# A minibinder for a bacterial metal-sensitive transcriptional regulator

The target is a metal-sensitive transcriptional regulator from bacteria, or possibly one domain of it. The binder is a helical miniprotein of 92 residues.

Target sequence: MDNAKPATKSDCHAPQHGDPAANGKVDHSEKPLSGHGDRAKLIARLKRIEGQVRGVQRMVAEEEYCIDVLTQIAALQSALKGVGLVLLEEHMAHCVVQAARTSDQAVEEKLEEVSQAIARFTR

Starting binder: PNFLEELFGFTPEDGQRILELLFDLMMADTPQEKQSYLEEMQRIVARNQERAARRLGTARGRRQARHLKLFAKFVDPLAEDIAEQAAEAAAQ

Here is the predicted structure of the unmutated complex.
Amino acid sequence: MDNAKPATKSDCHAPQHGDPAANGKVDHSEKPLSGHGDRAKLIARLKRIEGQVRGVQRMVAEEEYCIDVLTQIAALQSALKGVGLVLLEEHMAHCVVQAARTSDQAVEEKLEEVSQAIARFTR
Amino acid sequence: PNFLEELFGFTPEDGQRILELLFDLMMADTPQEKQSYLEEMQRIVARNQERAARRLGTARGRRQARHLKLFAKFVDPLAEDIAEQAAEAAAQ
């Protein structure tokens, strides 16, 4: 159906273009350069995880001991959580740091948006 | 150092733990798991509010204390709601 064409609903993903001239409030030293170096590290971690999954495929196909396979699955879960934490931190830092340079009310609003996003994941 | 340290004044350990708890809260399947994570967040916030009271002499410290108070206003009502959901689920 013709719903949510953009996958992103959060305004926090996009820098605020209309406010760079808010008179020095944003001085172009915008701290995380959108995580450009972090993105490359994240992709490298995902490539390692892809290799680990293929390793588990081989272990299952070769009927290796069940507990050894489960140990590798636990390692995969931990590795994926590490990737998720990086993404979560980057999202929150982008939204909340910018709000904190504006006002306490802006921080409160962004925390409420985070709460709504969390609620969508936990339904 | 993450943004939780700079904006809210969390210690590095507590800032990292808050981030992990937010992630775990998103992935939780049951009200009881969510309740456990939120209760730990409340304890972390409380001990960092005690630390923040010692930094009110600077503008940075006062700003961090205000933001931490807003963070508590975000966490506490959510924890109360989830605790009710967990109690209802246990009563079934």

The site is largely helical and runs from target Lys81 to Thr122. Its nonpolar residues include Leu85, Met92, Val96, Leu111 and Ile118, and its charged ones are Lys81, Glu89, Asp104 and Glu108. All structures and binding effects described here come from prediction, with no laboratory test behind them. Each trial makes its mutations in the binder, starting from the best design so far.

## Contacts along binder helices 1, 2 and 4

Trial 1 makes Leu19→Gly and Phe23→Glu in helix 2. Leu19 rests against target Leu88 and Glu89, while Phe23 covers target Lys81, Gly84, Leu85 and Leu88. For this pair, predicted binding is much lower. No reliable bound arrangement emerges, plausibly because a largely nonpolar patch loses one side chain and takes on a charge.

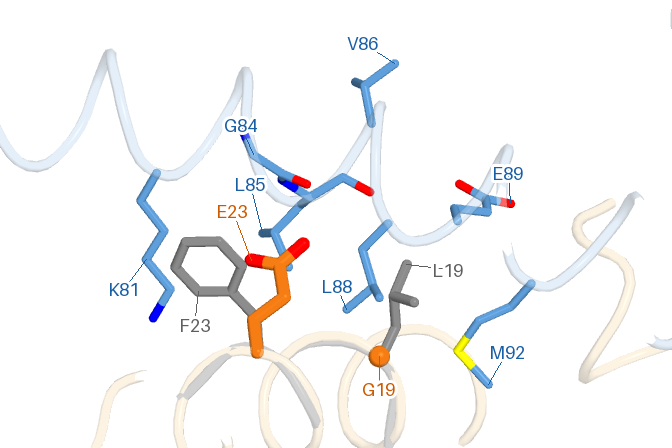
Phe23→Glu and Leu19→Gly, overlaid on the earlier pose near target Leu85, Leu88 and Glu89, with old side chains gray, new ones orange and target residues blue. In every panel, a dashed line is a polar contact in that particular model; the discussion ignores those that don't recur across predictions.

Trial 2 makes Glu20→Thr in helix 2 and His67→Val in helix 4. Glu20 touches target Leu85, and His67 hydrogen-bonds to target Asp104. This binder is predicted to underperform the starting design. Thr20 only grazes target Lys81 and Leu85, as Val67 does target Val107 and Leu111, and helix 1 loses some packing. The replacements may be too short.

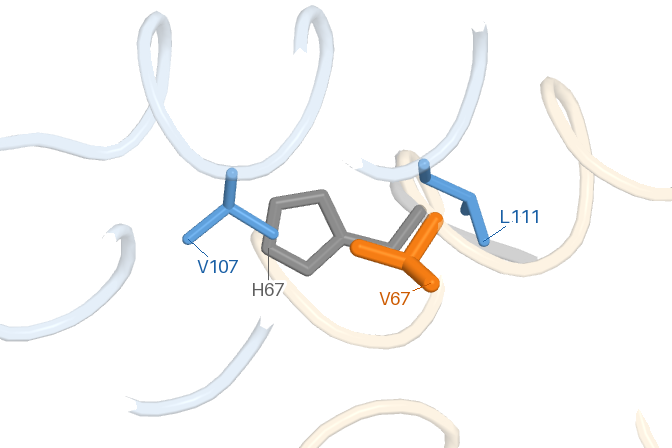
His67→Val near target Val107 and Leu111, with the old binder overlaid on the new pose.

Trial 3 makes Leu25→His in helix 2 and Phe71→Leu in helix 4, where the original residues meet target Ile118 and Leu111, respectively. The change sharply decreases computed affinity. The binder cannot be placed with confidence, though polar histidine may be a poor neighbor for isoleucine.

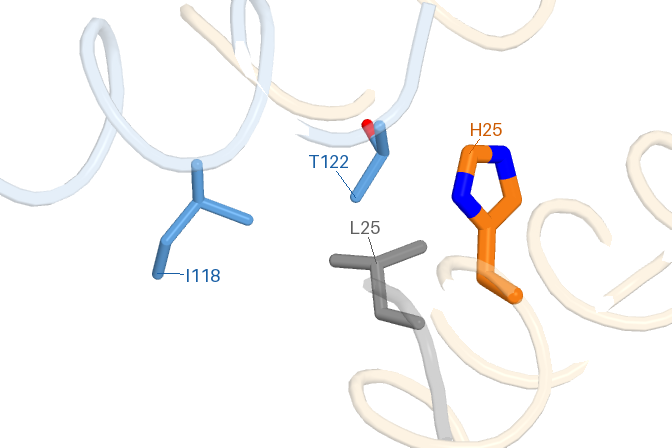
Leu25→His beside target Ile118 and Thr122.

Trial 4 makes Phe3→Asn in helix 1 and Lys73→His in helix 4. Phe3 spans target Glu89, Met92, Ala93, Val96 and Val97, and Lys73 forms a salt bridge with target Glu108. Modelled binding is far lower, with no dependable pose. Losing the broad nonpolar ring, the positive charge or both could account for it.

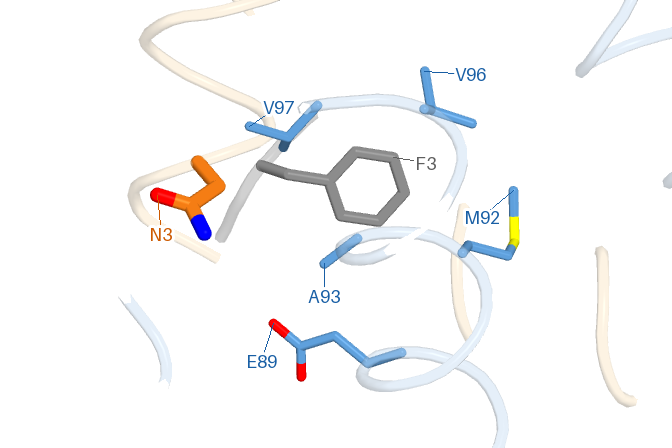
Phe3→Asn, overlaid on the earlier pose near target Met92, Ala93 and Val96.

Trial 5 makes Phe23→His and Met26→Val in helix 2. Phe23 covers the patch around target Leu85, and Met26 reaches target Phe121. The variant is expected to fall far behind the starting design. Its placement is uncertain, but a more polar ring and a shorter, branched side chain could both weaken packing.

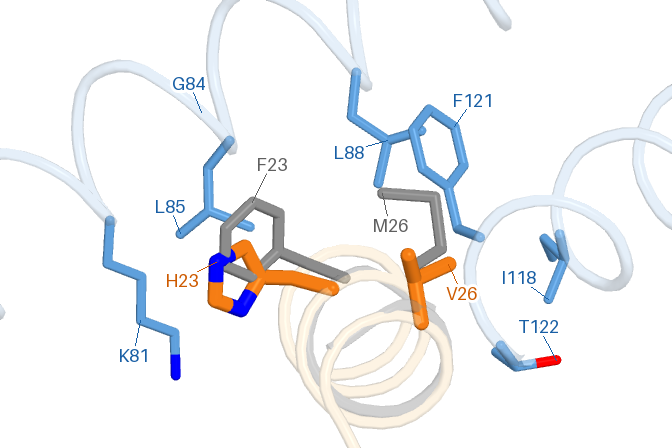
Met26→Val and Phe23→His, overlaid on the earlier pose near target Leu85 and Phe121.

Trial 6 pairs Gln16→Pro with Phe23→His in helix 2. Gln16 only brushes target Leu85, against which Phe23 lies. Together they greatly decrease predicted affinity, and no convincing complex forms. Proline may distort the helix, adding to any cost of histidine.

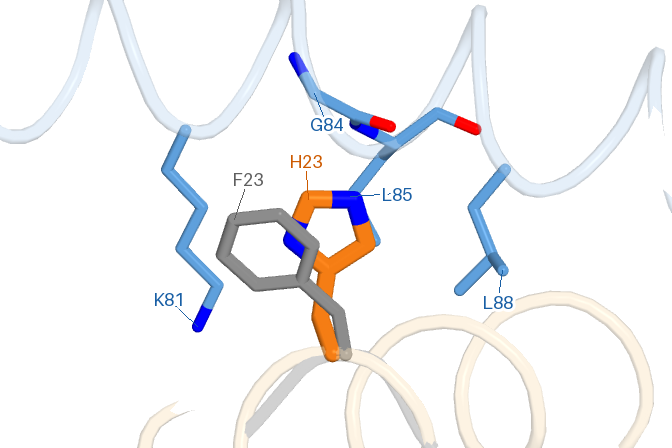
Phe23→His, overlaid on the earlier pose near target Lys81, Gly84, Leu85 and Leu88.

Trial 7 makes His67→Leu and Gln85→Glu in helix 4. His67 hydrogen-bonds to target Asp104, while binder Gln85 has no lasting target contact. For these mutations, predicted binding is higher, and both are carried forward. Leu67 lies against target Asp104 and Val107. Binder Arg63 gains a salt bridge to target Asp104 and a hydrogen bond to the backbone of target Ala100. Leucine may improve packing while arginine takes over the polar role, although a contribution from Glu85 cannot be excluded.

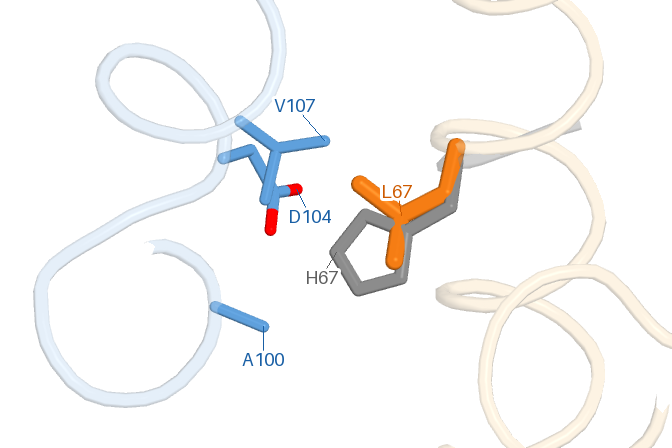
His67→Leu beside target Ala100, Asp104 and Val107.

## The patches around target Leu85, Met92 and Ile118

Trial 8 combines Phe23→His with Glu80→Ala in helix 4. Phe23 now contacts target Lys81, Gly84 and Leu85, and Glu80 has no regular target partner. This binder is predicted to underperform the best design so far by a wide margin. His23 keeps only Leu85, and binder Asp24 loses its salt bridge to target Lys81, although binder Met26 packs more widely. Histidine is the likelier cause, given its place in the interface.

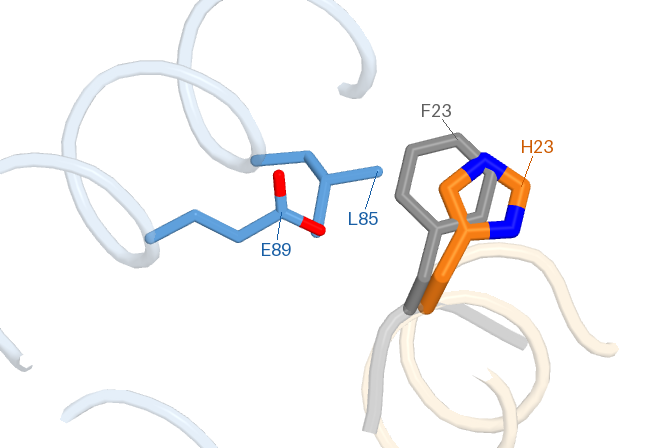
Phe23→His near target Leu85 and Glu89, with the old binder overlaid on the new pose.

Trial 9 makes Phe3→Trp and Met26→Val. Phe3 sits on target Met92, Ala93 and Val96, and Met26 on target Phe121. The change decreases modelled affinity. Trp3 adds target Val97, but Val26 scarcely reaches target Ile118 and Phe121, and binder Leu22 loses target Met92. Looser packing along helix 2 may outweigh anything the larger ring offers.

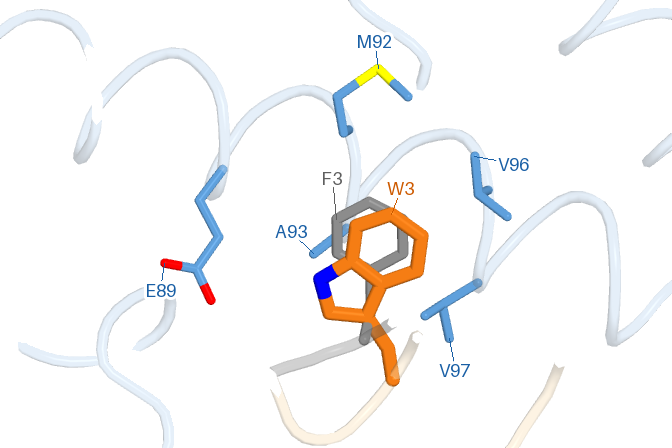
Phe3→Trp beside target Met92, Ala93, Val96 and Val97.

Trial 10 makes Leu19→Phe and Glu20→Ile. Leu19 contacts target Leu88 and Glu89, and Glu20 contacts target Leu85. For this pair, computed binding is lower. Phe19 exchanges target Leu88 for Met92, and Ile20 finds no consistent partner. Shape appears to matter more here than added hydrophobicity.

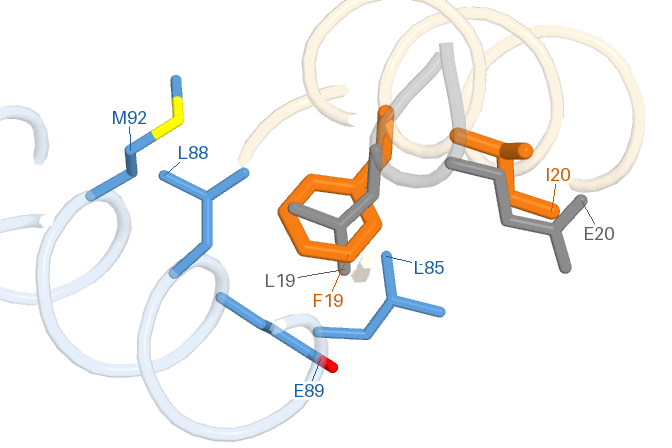
Leu19→Phe and Glu20→Ile beside target Leu85, Leu88, Glu89 and Met92.

Trial 11 makes Phe3→Trp and Leu25→Tyr. Phe3 meets target Met92, Ala93 and Val96, and Leu25 meets target Ile118. This binder is predicted to outbind the best design so far, and both mutations are carried forward. Trp3 again adds target Val97, Tyr25 spans target Ile118 and Thr122, and binder Leu22 gains target Leu88 and Ile118. The larger rings probably cover more surface. Comparison with trial 9 favors Tyr25 with Met26 over Leu25 with Val26, but leaves the contribution of Trp3 unresolved.

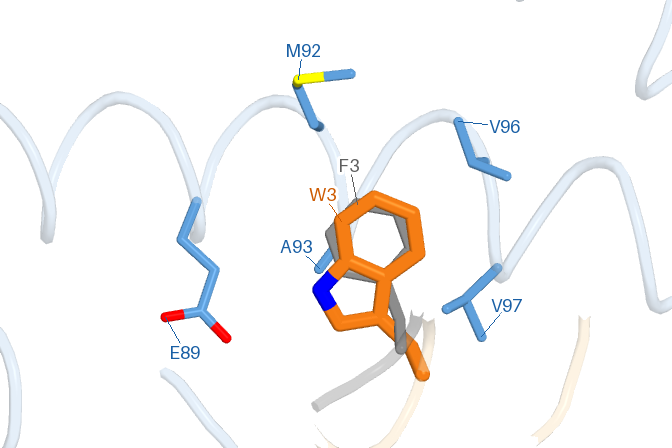
Phe3→Trp beside target Glu89, Met92, Val96 and Val97.

Trial 12 makes Phe23→Arg and Met26→Val. Phe23 covers target Lys81, Gly84 and Leu85, while Met26 now touches target Leu88, Ile118 and Phe121. The change decreases predicted affinity. Arg23 keeps target Leu85 and forms a salt bridge with target Glu89. Val26 contacts target Leu85, Phe121 and Thr122, and its backbone hydrogen-bonds to target Lys81. These new partners suggest a shifted helix 2, whose polar gains do not repay the lost packing.

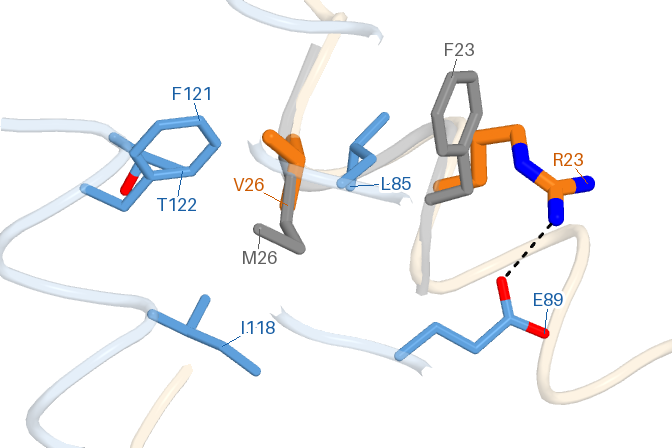
Met26→Val and Phe23→Arg near target Leu85, Glu89 and Phe121, with the old binder overlaid on the new pose.

Trial 13 pairs Phe23→Arg with Pro77→Asp in helix 4. Phe23 occupies the patch around target Leu85, and Pro77 makes no stable target contact. For these mutations, expected binding is lower. Arg23 merely skims target Leu85, as Asp77 does target Ser115. Flexible, charged arginine seems a poor substitute for the nonpolar ring.

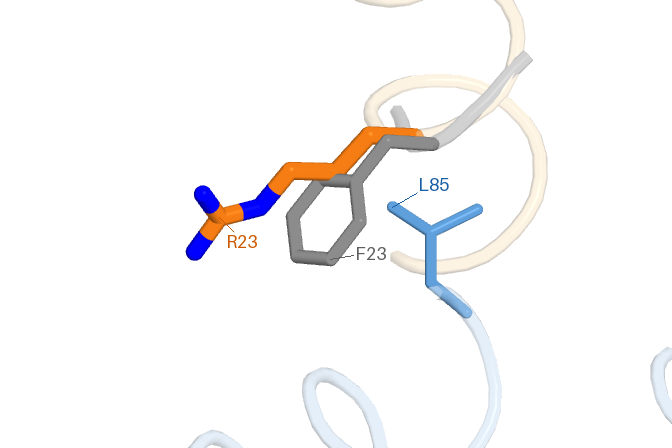
Phe23→Arg near target Leu85, with the old binder overlaid on the new pose.

Trial 14 pairs Phe23→Arg, on that same patch, with Leu70→Ile in helix 4, where leucine touches target Glu108. The variant is predicted to fall far short of the best design so far. Arg23 pairs with target Glu89 but loses the ring's packing, while Ile70 contacts target Asp104 and Glu108. The contacts do not clearly explain why this arginine variant fares worse than the preceding ones.

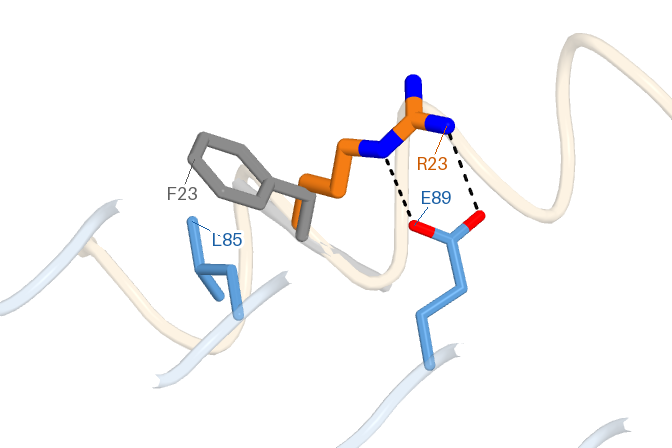
Phe23→Arg near target Leu85 and Glu89, with the old binder overlaid on the new pose.

## The surfaces near target Val96, Leu111 and Lys81

Trial 15 makes Leu7→Val in helix 1 and Phe71→Tyr in helix 4. Leu7 lies across target Val96, Val97 and Ala100, while Phe71 now only grazes target Leu111. The change strongly decreases computed affinity. Val7 retains just Ala100, and Tyr71 remains marginal. Lost reach at position 7 is a likely cause, though the new hydroxyl could also carry a cost.

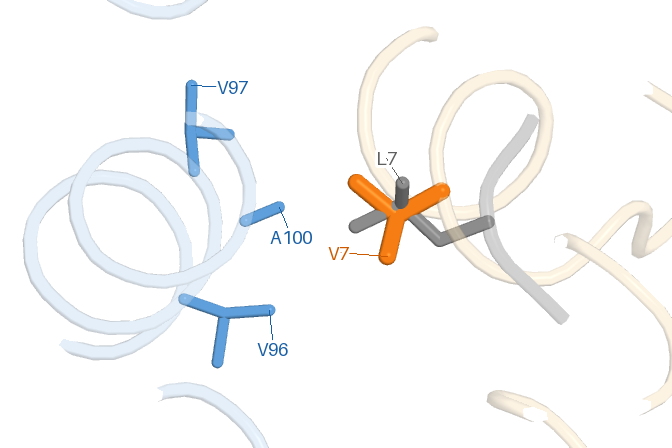
Leu7→Val beside target Val96, Val97 and Ala100.

Trial 16 makes Trp3→Glu and Leu7→Tyr. Both original residues touch target Val96 and Val97, with Trp3 extending to target Met92 and Ala93, and Leu7 to target Ala100. For this pair, modelled binding is much lower, and the pose is unresolved. Glutamate probably suits this nonpolar surface poorly, and tyrosine may crowd it.

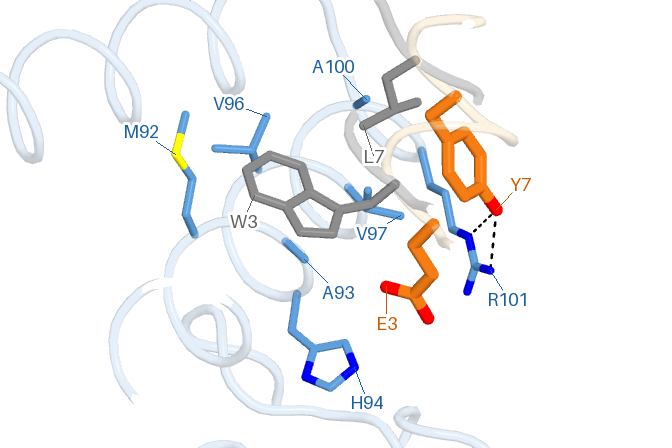
Trp3→Glu and Leu7→Tyr beside target Met92, Val96, Val97 and Ala100.

Trial 17 makes Leu7→Gly and, in helix 4, Phe74→Ile. Leu7 contacts target Val96, Val97 and Ala100, and Phe74 contacts target Leu111, Val114, Ser115 and Ile118. This binder is predicted to trail far behind the best design so far. It has no trustworthy placement, perhaps because two separate nonpolar anchors shrink at once.

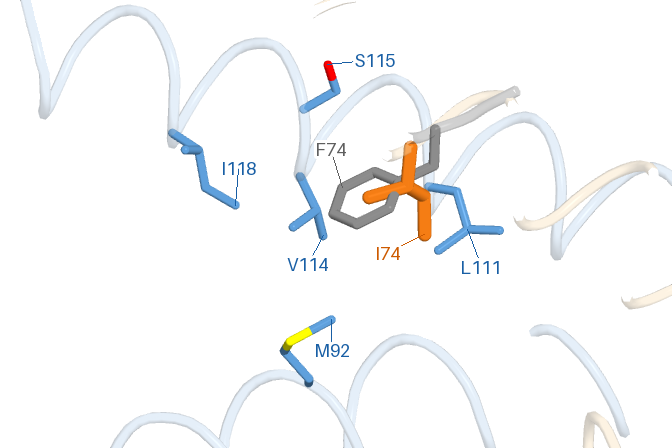
Phe74→Ile, overlaid on the earlier pose near target Leu111, Val114, Ser115 and Ile118.

Trial 18 makes Asp24→Trp in helix 2 and Leu78→Thr in helix 4. Asp24 forms a salt bridge with target Lys81, and Leu78 lightly touches target Ser115 and Ile118. The change greatly decreases predicted affinity. Neither new residue holds a target contact, binder Leu22 loses target Leu88 and Ile118, and binder Lys34 loses its hydrogen bond to the backbone of target Thr122. Removing the charge pair or the leucine may loosen the surrounding interface.

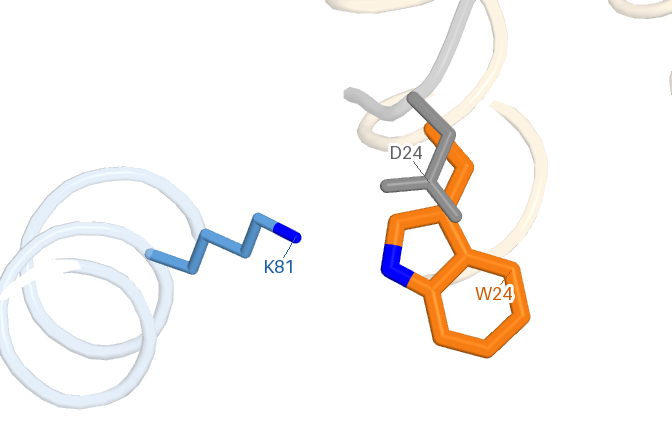
Asp24→Trp beside target Lys81.

## The interface as a whole

The best design overall comes from trial 11. It carries Phe3→Trp, Leu25→Tyr, His67→Leu and Gln85→Glu, and is predicted to bind far better than the start, in a confidently modelled pose.

Final binder: PNWLEELFGFTPEDGQRILELLFDYMMADTPQEKQSYLEEMQRIVARNQERAARRLGTARGRRQARLLKLFAKFVDPLAEDIAEEAAEAAAQ

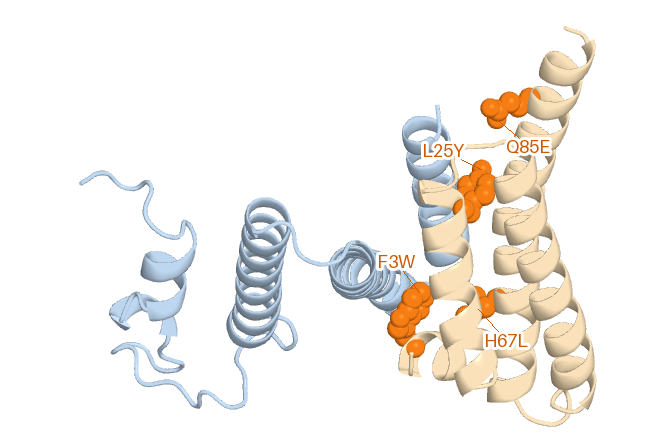
The final complex, with the target pale blue, the binder pale orange and side chains that differ from the start as orange spheres.

The predictions favor a broad nonpolar face built from binder helices 1, 2 and 4, although paired mutations make each positional preference an inference. On helix 1, they favor an aromatic residue at position 3 and leucine at 7, covering the target from Met92 to Ala100. On helix 2, they favor Leu19, Phe23 over target Gly84 and Leu85, and Tyr25 and the long Met26 around target Ile118. On helix 4, they favor Leu67 beside target Val107 and an aromatic residue at 74 between target Leu111 and Ile118.

The favored design also matches the target's charges, with binder Asp24 facing target Lys81, binder Arg63 and Arg66 facing target Asp104, and binder Lys73 facing target Glu108. The predictions argue against breaking such pairs, shortening the nonpolar side chains at binder positions 7, 19, 26 and 74, or putting polar or charged residues at 3 and 23, even where a new salt bridge results.